# Designing a minibinder for a Sphingomonas YdhG-like protein

The target is a YdhG-like domain-containing protein from Sphingomonas, possibly a single domain of it, and the binder is a helical miniprotein of 78 residues. Every structure here is a computed model, and every outcome is a prediction drawn from such models, with nothing measured.

Target sequence: MCGGTLSGDIAARLADARRLVRAAWPGAVERSLKRSEGQTFLYAASATGAAVLRLVVDPPNLILHFAEGVRLSDPLCLLQGEGRRGRYICLGSPRIRDDGDVSALIHAAVAGMEPGG

Starting binder sequence: MSSKEQLLEFLKNGMNYLEPEDRKIVKEVYNKIKSMSEKEALENVDKILDDLMPEADQYGLDVPFLIRFDDLIGRLKQ

In silico complex, binder last:
Amino acid sequence: MCGGTLSGDIAARLADARRLVRAAWPGAVERSLKRSEGQTFLYAASATGAAVLRLVVDPPNLILHFAEGVRLSDPLCLLQGEGRRGRYICLGSPRIRDDGDVSALIHAAVAGMEPGG
Amino acid sequence: MSSKEQLLEFLKNGMNYLEPEDRKIVKEVYNKIKSMSEKEALENVDKILDDLMPEADQYGLDVPFLIRFDDLIGRLKQ
């Protein structure tokens, strides 16, 4: 699935990714799904809303999954996946130039839903 | 290998490494698909996955496994 390996401490990289998501989508409600090795964080417009994106720890990788990723404008071709609707990016990928590339995708996903909440 | 056989192989392989709680759910899906015809399996697997994704978000079912399963389904339906 992901071709690259995250450099550095996974815990530190996860904390950075969570900050990035919240900066790009300040209105998001974050929910934590805790499993032994694979943590998942869900981001939605409300506490009961469907997840718009998921931050998924799949060691040694960190994945940002977009539930409706097939609908996202992706001019840099960062999105991966062949599923019906979902797409994802690997946060350790060398194709990501900086955090702005990730923020742009998050902004696109949020813009594709009704604002508010 | 047929589409049904590919789905069953993927599910069986998942049971080799998933947590016991996840394996129970995957085994139920495996048995359901196994009882279907080739045509029924491919026609119904989308609904099966759609039912599982909300459960994964609520109970913490292995999301990486489901992403890989979704990719397989997408490939089989091309």

The starting design sits against the target's strands and neighboring loops, mainly through helices 3 and 4. In helix 4, binder V63, P64 and I67 lie on the strands, while D70, D71 and R75 meet the target loop from G81 to G83. Salt bridges join binder D22 to target R35, binder D50 to target R84 and R85, binder D57 to target R54, and binder R68 to target D58.

Each step makes substitutions in the incumbent, the best design so far, and is compared with it. Substitutions always refer to the binder.

## Step 1: E19D+D22P+I67P

What happens when E19 is shortened and two helical residues become proline?

Result: The variant is far inferior by the score. Binder E19 originally hydrogen-bonds to target S36, D22 pairs with target R35, and I67 rests on target M1, H65 and Y88. The variant cannot be placed reliably on the target. Proline lacks the backbone hydrogen that helices rely on, so disruption of helix 2 or 4 is a plausible cause.

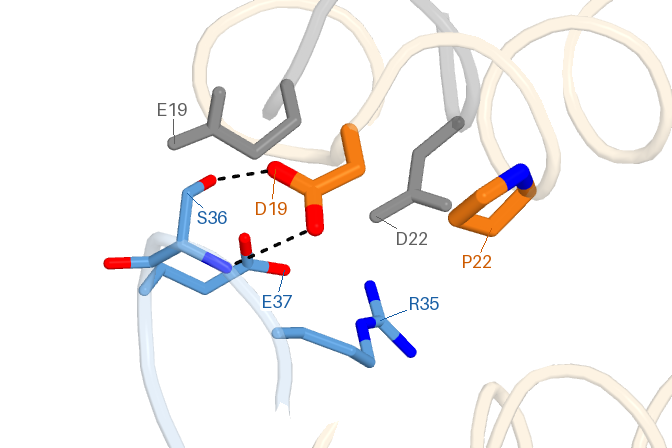
E19D+D22P beside target R35, S36 and E37, with old side chains in gray, new ones in orange and target residues in blue. The close-ups each come from a single predicted structure, whose polar contacts are dashed; the text goes by what most predictions agree on, which may be fewer bonds.

## Step 2: D57E+P64A

How does the design respond to a longer acid in helix 3 and alanine in helix 4?

Result: The two designs are about level, so the incumbent stays. Binder E57 keeps the salt bridge to target R54 and the contact with target L42, adding a backbone hydrogen bond to target R31. Binder A64 still touches target D58 but loses target V56. These small changes may offset each other.

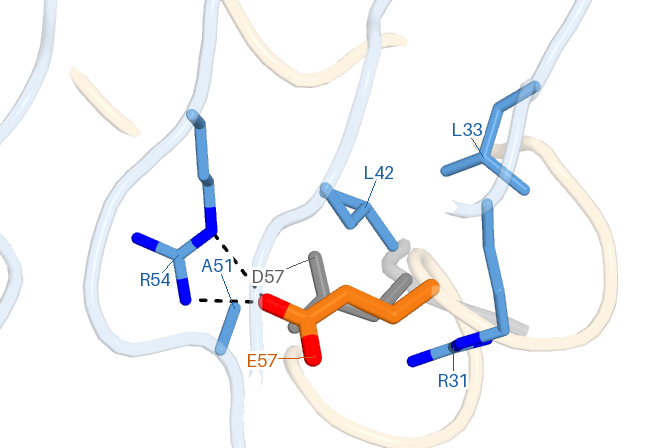
D57E near target R31, L42 and R54.

## Step 3: E19N+V63T

What do a neutral amide at loop position 19 and a hydroxyl at position 63 do?

Result: The score is essentially unchanged, and neither substitution is kept. Binder N19 gives up the hydrogen bond to target S36 and only grazes target R35. Binder T63, similar in shape to valine, stays on target T40, hydrogen-bonds to it and reaches target V56. Binder Y59 gains a backbone hydrogen bond to target R35, but there is no net benefit.

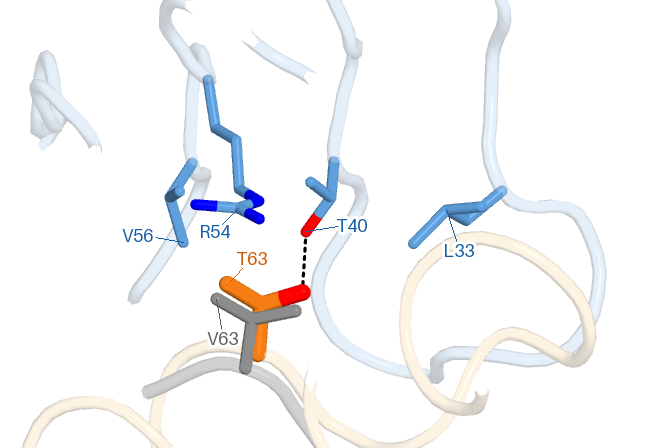
V63T near target T40 and V56.

## Step 4: D57I+P64I

How does isoleucine fare at both positions?

Result: By the score, this design is inferior. Binder I57 touches target A50 in place of L42 and cannot form the salt bridge to target R54. Binder I64 keeps proline's partners, target V56 and D58, and V63 picks up target R54. Since glutamate at 57 is tolerated, the missing charge is a reasonable suspect, though the substitutions are not separated.

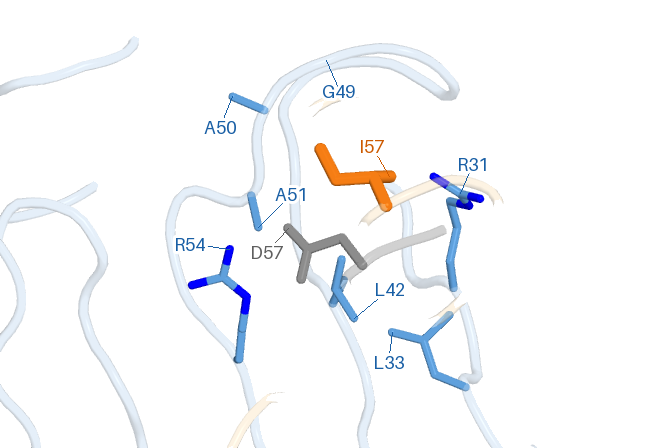
D57I among target L42, A50 and R54.

## Step 5: D62W+R75N

What follows from tryptophan in the loop before helix 4 and asparagine near that helix's end?

Result: The variant roughly ties with the incumbent, which remains. Binder D62 only skims target R35, and W62 finds no lasting partner. Binder N75 lies against target E82, as arginine does. Elsewhere, binder E19 gains contact with target R35, while D71 meets target Y88 but loses its hydrogen bond to the target G83 backbone.

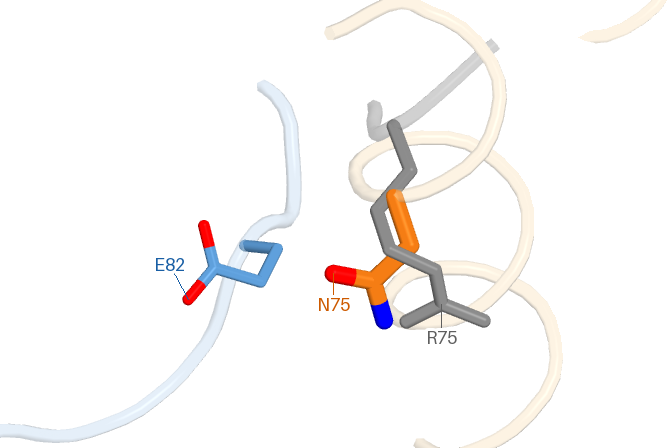
R75N beside target E82.

## Step 6: E21N+P64Y+D70H

What if asparagine enters helix 2 while tyrosine and histidine enter helix 4?

Result: This combination is inferior by a wide margin. In the incumbent, binder E21 brushes target R35, P64 sits on target V56 and D58, and D70 lies against target G83. The variant has no dependable modeled placement. Tyrosine may crowd a site that accommodates proline or alanine, but the other substitutions could contribute.

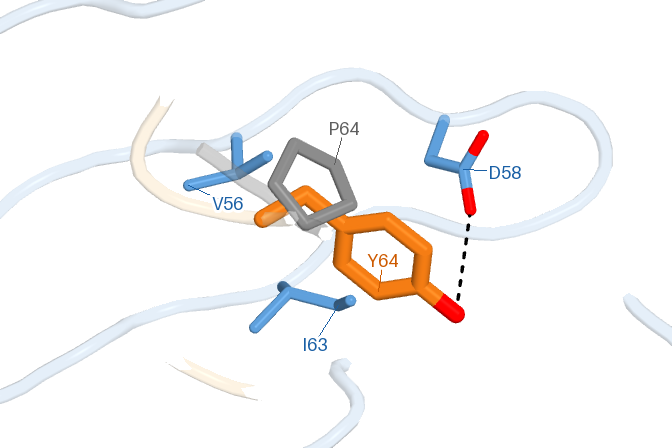
P64Y near target V56, D58 and I63.

## Step 7: D46E+I67V+G74E

How does the design take a longer acid at 46, a smaller side chain at 67 and a new acid at 74?

Result: It is inferior by the score. Binder E46 still meets target R84, and E74 makes fuller contact with target E82 than glycine does, bringing like charges together. Binder V67 keeps target M1 and Y88 but loses H65. The binder shifts, gaining some contacts but losing those of E19, D57 and R68 with target S36, L42 and M1, respectively. Looser packing or repulsion could be responsible.

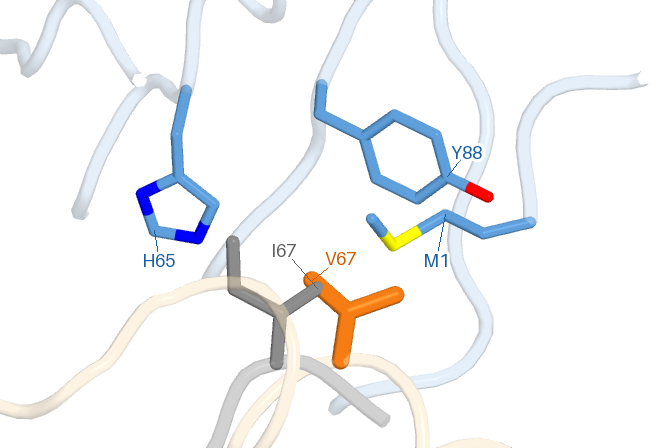
I67V among target M1, H65 and Y88.

## Step 8: M53W

What does tryptophan do in place of methionine in helix 3?

Result: The variant is far superior by the score and becomes the incumbent. Binder M53 hardly reaches target R54, whereas W53 lies against both R54 and H65 on the target's strands. Binder V63 also gains target V56. As the only substitution, M53W earns the credit. Its broad aromatic ring probably covers surface that methionine leaves open, and such rings stack well with arginine and histidine.

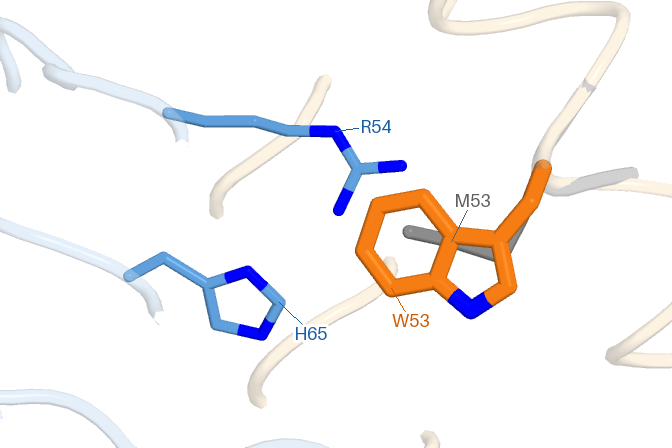
M53W beside target R54 and H65.

## Step 9: E38D+R75K

Do two charge-preserving substitutions matter?

Result: The score hardly moves, so the M53W design stays. Binder position 38, in helix 3, has no persistent target contact with either acid. In this incumbent, binder R75 forms a salt bridge with target E82, while K75 keeps the contact without the bridge. That bridge appears dispensable.

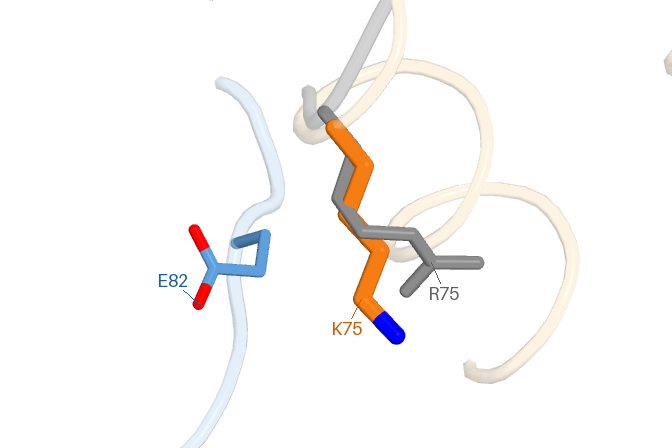
R75K next to target E82.

## Step 10: R68G+D71E+R75Y

What happens when glycine, glutamate and tyrosine enter helix 4 together?

Result: By the score, the design is far inferior. Binder G68 loses target M1 and the salt bridge to target D58. Binder E71 keeps the hydrogen bond to the target E82 backbone but loses the one to target Y88. Binder Y75 scarcely meets target E82, and V63 leaves target T40. Glycine may destabilize the helix, and the longer acid may fit the target loop less well.

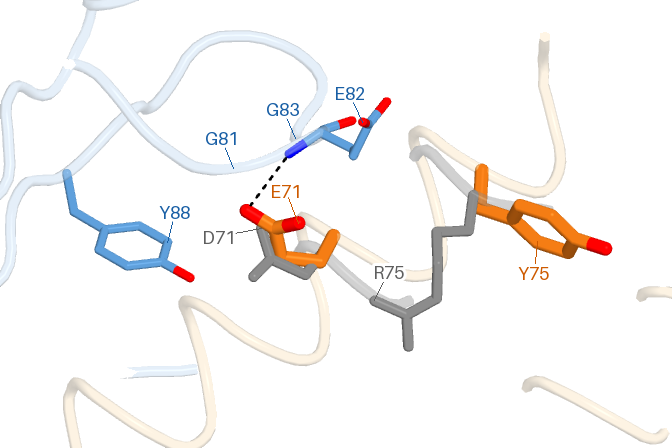
D71E+R75Y near target G81, E82, G83 and Y88.

## Step 11: Q58E+R68Q

What is the effect of adding a negative charge in helix 3 and removing a positive one in helix 4?

Result: The designs are comparable, and the incumbent stands. Binder E58 loses glutamine's faint contact with target R31 and L33. Binder Q68 leaves target M1 and D58, while D70 gains a hydrogen bond to the target G86 backbone. The salt bridge at 68 seems unnecessary, which argues against its loss alone explaining step 10.

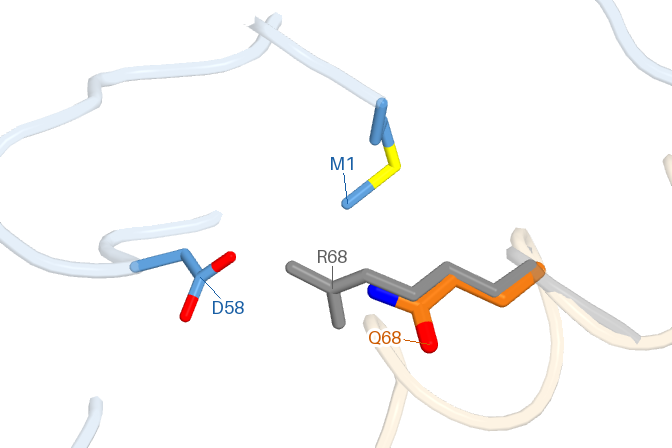
R68Q near target M1 and D58.

## Step 12: V29A+R75K

How does lysine at 75 fare alongside a smaller residue in helix 2?

Result: The pair is inferior by the score. Neither valine nor alanine at binder position 29 has a stable target contact. Binder K75 again touches target E82 without a salt bridge, as in the neutral step 9. The contacts do not explain the decline, though alanine may weaken the binder's internal packing.

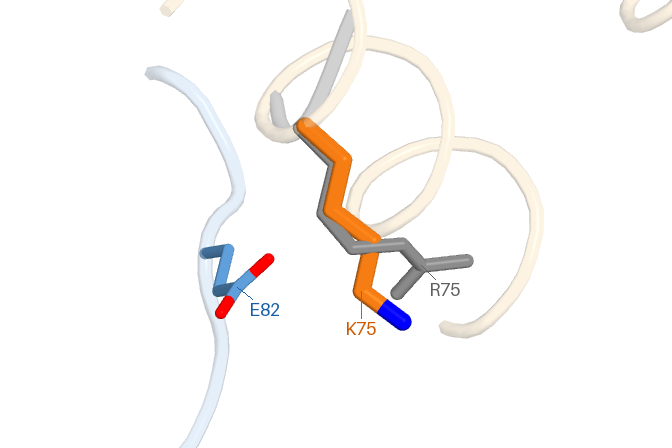
R75K alongside target E82.

## Step 13: D22Q+I67L

What comes of neutralizing position 22 and changing the branching at 67?

Result: The score marks this variant as inferior. Binder Q22 loses the salt bridge to target R35, and L67 holds target M1 and H65 but not Y88. Hydrogen bonds involving backbone atoms also vanish between binder D57, G60 and D70 and target R31, R35 and R84, respectively. Either substitution could be loosening the fit.

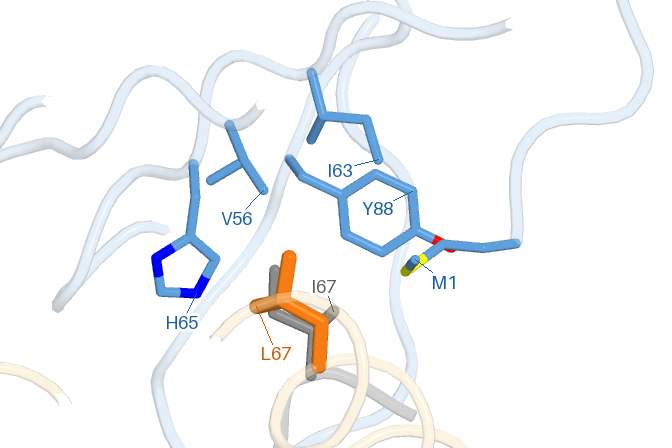
I67L among target M1, H65 and Y88.

## Step 14: D50W+A56Y

How does helix 3 accommodate two more aromatic residues?

Result: The variant is far inferior by the score. Binder W50 lies against target R85 in place of aspartate's salt bridge. Binder Y56, like alanine, only grazes target L33. These modest contact changes hardly account for so large a drop, and the added bulk may strain the binder itself.

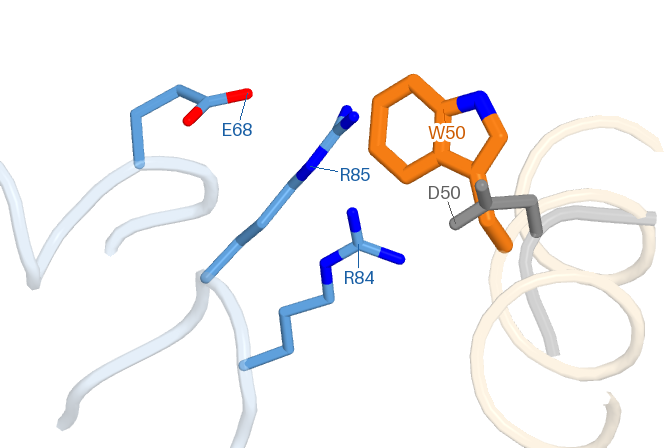
D50W near target E68, R84 and R85.

## Step 15: P54K+R75K

What happens with lysine at both 54 and 75?

Result: Superior by the score, this design becomes the incumbent, carrying M53W+P54K+R75K. Binder position 54 has no regular target contact before or after, and K75 touches target E82 without the bridge. Binder L49, I73 and K77 now gather around target R84, while D46 leaves it and D71 loses its hydrogen bond to target Y88. R75K brings no gain in its other pairings, so removing proline from helix 3 may be what helps, although P54K is not tested alone.

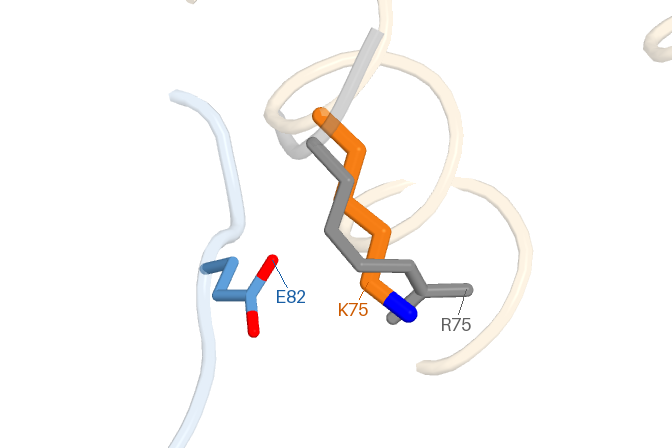
R75K close to target E82.

## Step 16: R68V+K77R

What do valine at 68 and arginine at the end of helix 4 change?

Result: The outcome is about even, and neither is retained. Binder V68 drops the salt bridge to target D58. Binder K77 lies against the like-charged target R84, whereas R77 stays clear. Target R84 trades binder L49 and I73 for contact with binder D46 and a salt bridge with D50, apparently an equivalent arrangement.

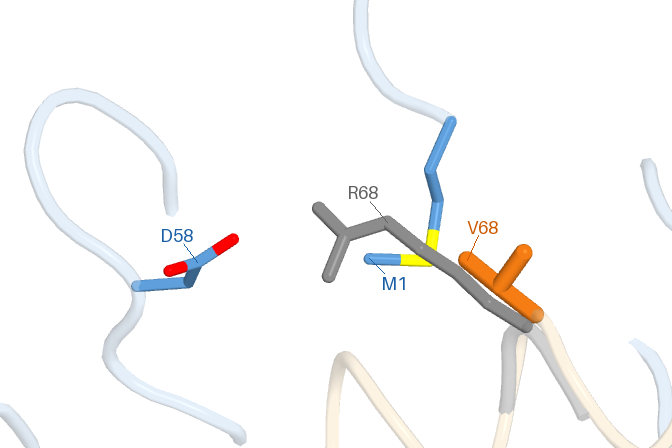
R68V near target M1 and D58.

## Step 17: P64Y+D71Y

How do two tyrosines sit on the contact face of helix 4?

Result: They leave the design far inferior by the score. Binder Y64 keeps target D58 but trades V56 for M1. Binder Y71 also meets target M1, abandoning the hydrogen bonds to the target E82 and G83 backbone. Despite some new contacts elsewhere, binder D57 loses target R31 and L42, and L49 loses target R84. The large rings probably keep the helix from seating closely.

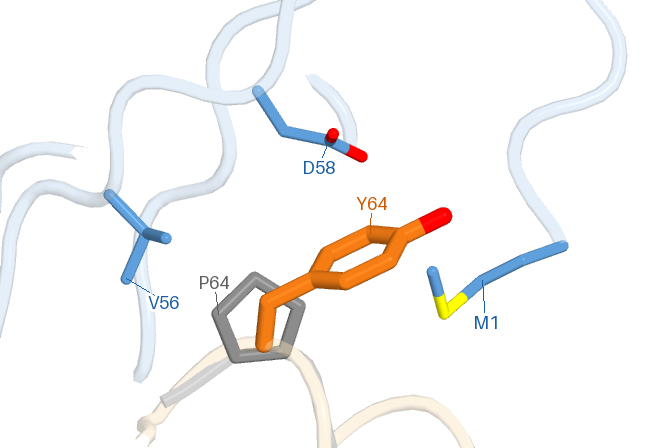
P64Y among target M1, V56 and D58.

## Step 18: D50K+Q58E+R68Q

What if a charge reversal at 50 accompanies the pair from step 11?

Result: The variant is superior by the score, and all three substitutions join the incumbent. Binder K50 loses the salt bridge to target R85, and Q68 loses the one to target D58. Binder E58 and Q68 only brush target L33 and M1, respectively. The contacts do not explain the gain. Step 11 points toward D50K, but it uses an earlier incumbent, so credit is uncertain. Losing the R85 bridge is also unlikely to explain step 14 by itself.

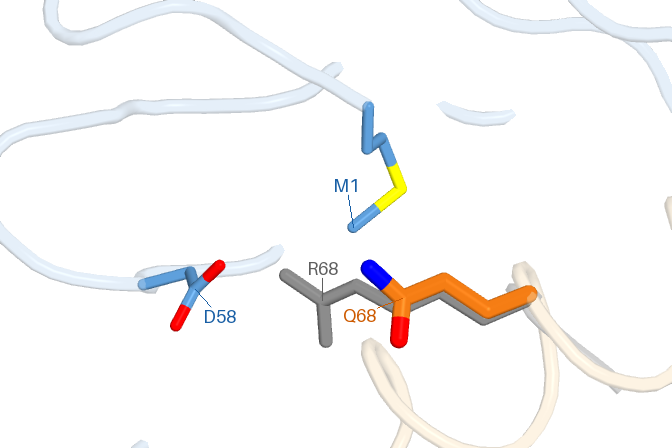
R68Q beside target M1 and D58.

## Step 19: I73L+K77V

How do leucine and valine fare toward the end of helix 4?

Result: This design is inferior by the score, and the incumbent holds. Binder L73 and V77 both stay on target R84, with V77 removing the like-charge pairing and adding a backbone hydrogen bond. Binder D70 gains hydrogen bonds to the target R85 and G86 backbone, but L49 leaves target R84. The contacts offer no clear explanation, though valine's low helix propensity may matter.

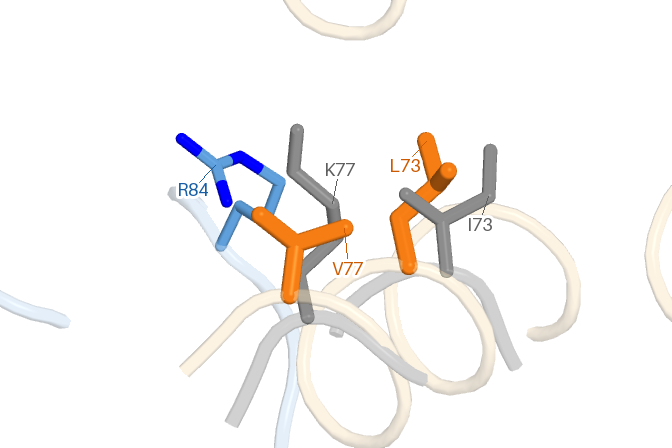
I73L+K77V around target R84.

## The final design

The best design is that of step 18, carrying D50K+M53W+P54K+Q58E+R68Q+R75K. It is far superior to the start by the score, and its interface is predicted with confidence.

Final binder sequence: MSSKEQLLEFLKNGMNYLEPEDRKIVKEVYNKIKSMSEKEALENVDKILKDLWKEADEYGLDVPFLIQFDDLIGKLKQ

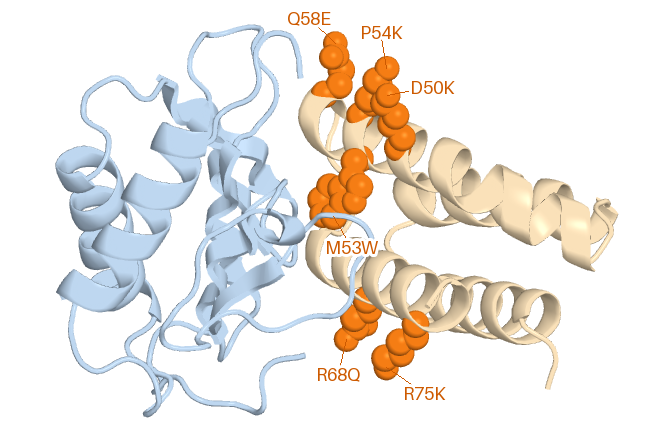
The whole final complex, with the target in pale blue, the binder in pale orange and side chains that differ from the start as orange spheres.

## What does this target want from a binder?

The predictions most clearly favor a large aromatic side chain at binder position 53, covering target R54 and H65. Nearby, they favor compact residues on the strands: binder V63 on target T40 and V56, P64 on target V56 and D58, and I67 on target M1, H65 and Y88. Threonine at 63 and alanine at 64 appear tolerated, while every variant replacing I67 is inferior, always in combination with other substitutions.

Around this patch, the favored designs keep acids at binder positions 22 and 57 for target R35 and R54, and aspartate at 71 for the backbone of target E82 and G83. Binder D46, L49, D70, I73 and K77 surround target R84. The salt bridges from binder positions 50, 68 and 75 appear expendable, and a helix-friendly residue at 54 may help without touching the target.

The predictions, mostly from combined substitutions, argue against tyrosine at binder position 64 or 71, paired aromatics at 50 and 56, loss of the acid at 22 or 57, and proline or glycine in the middle of helix 4.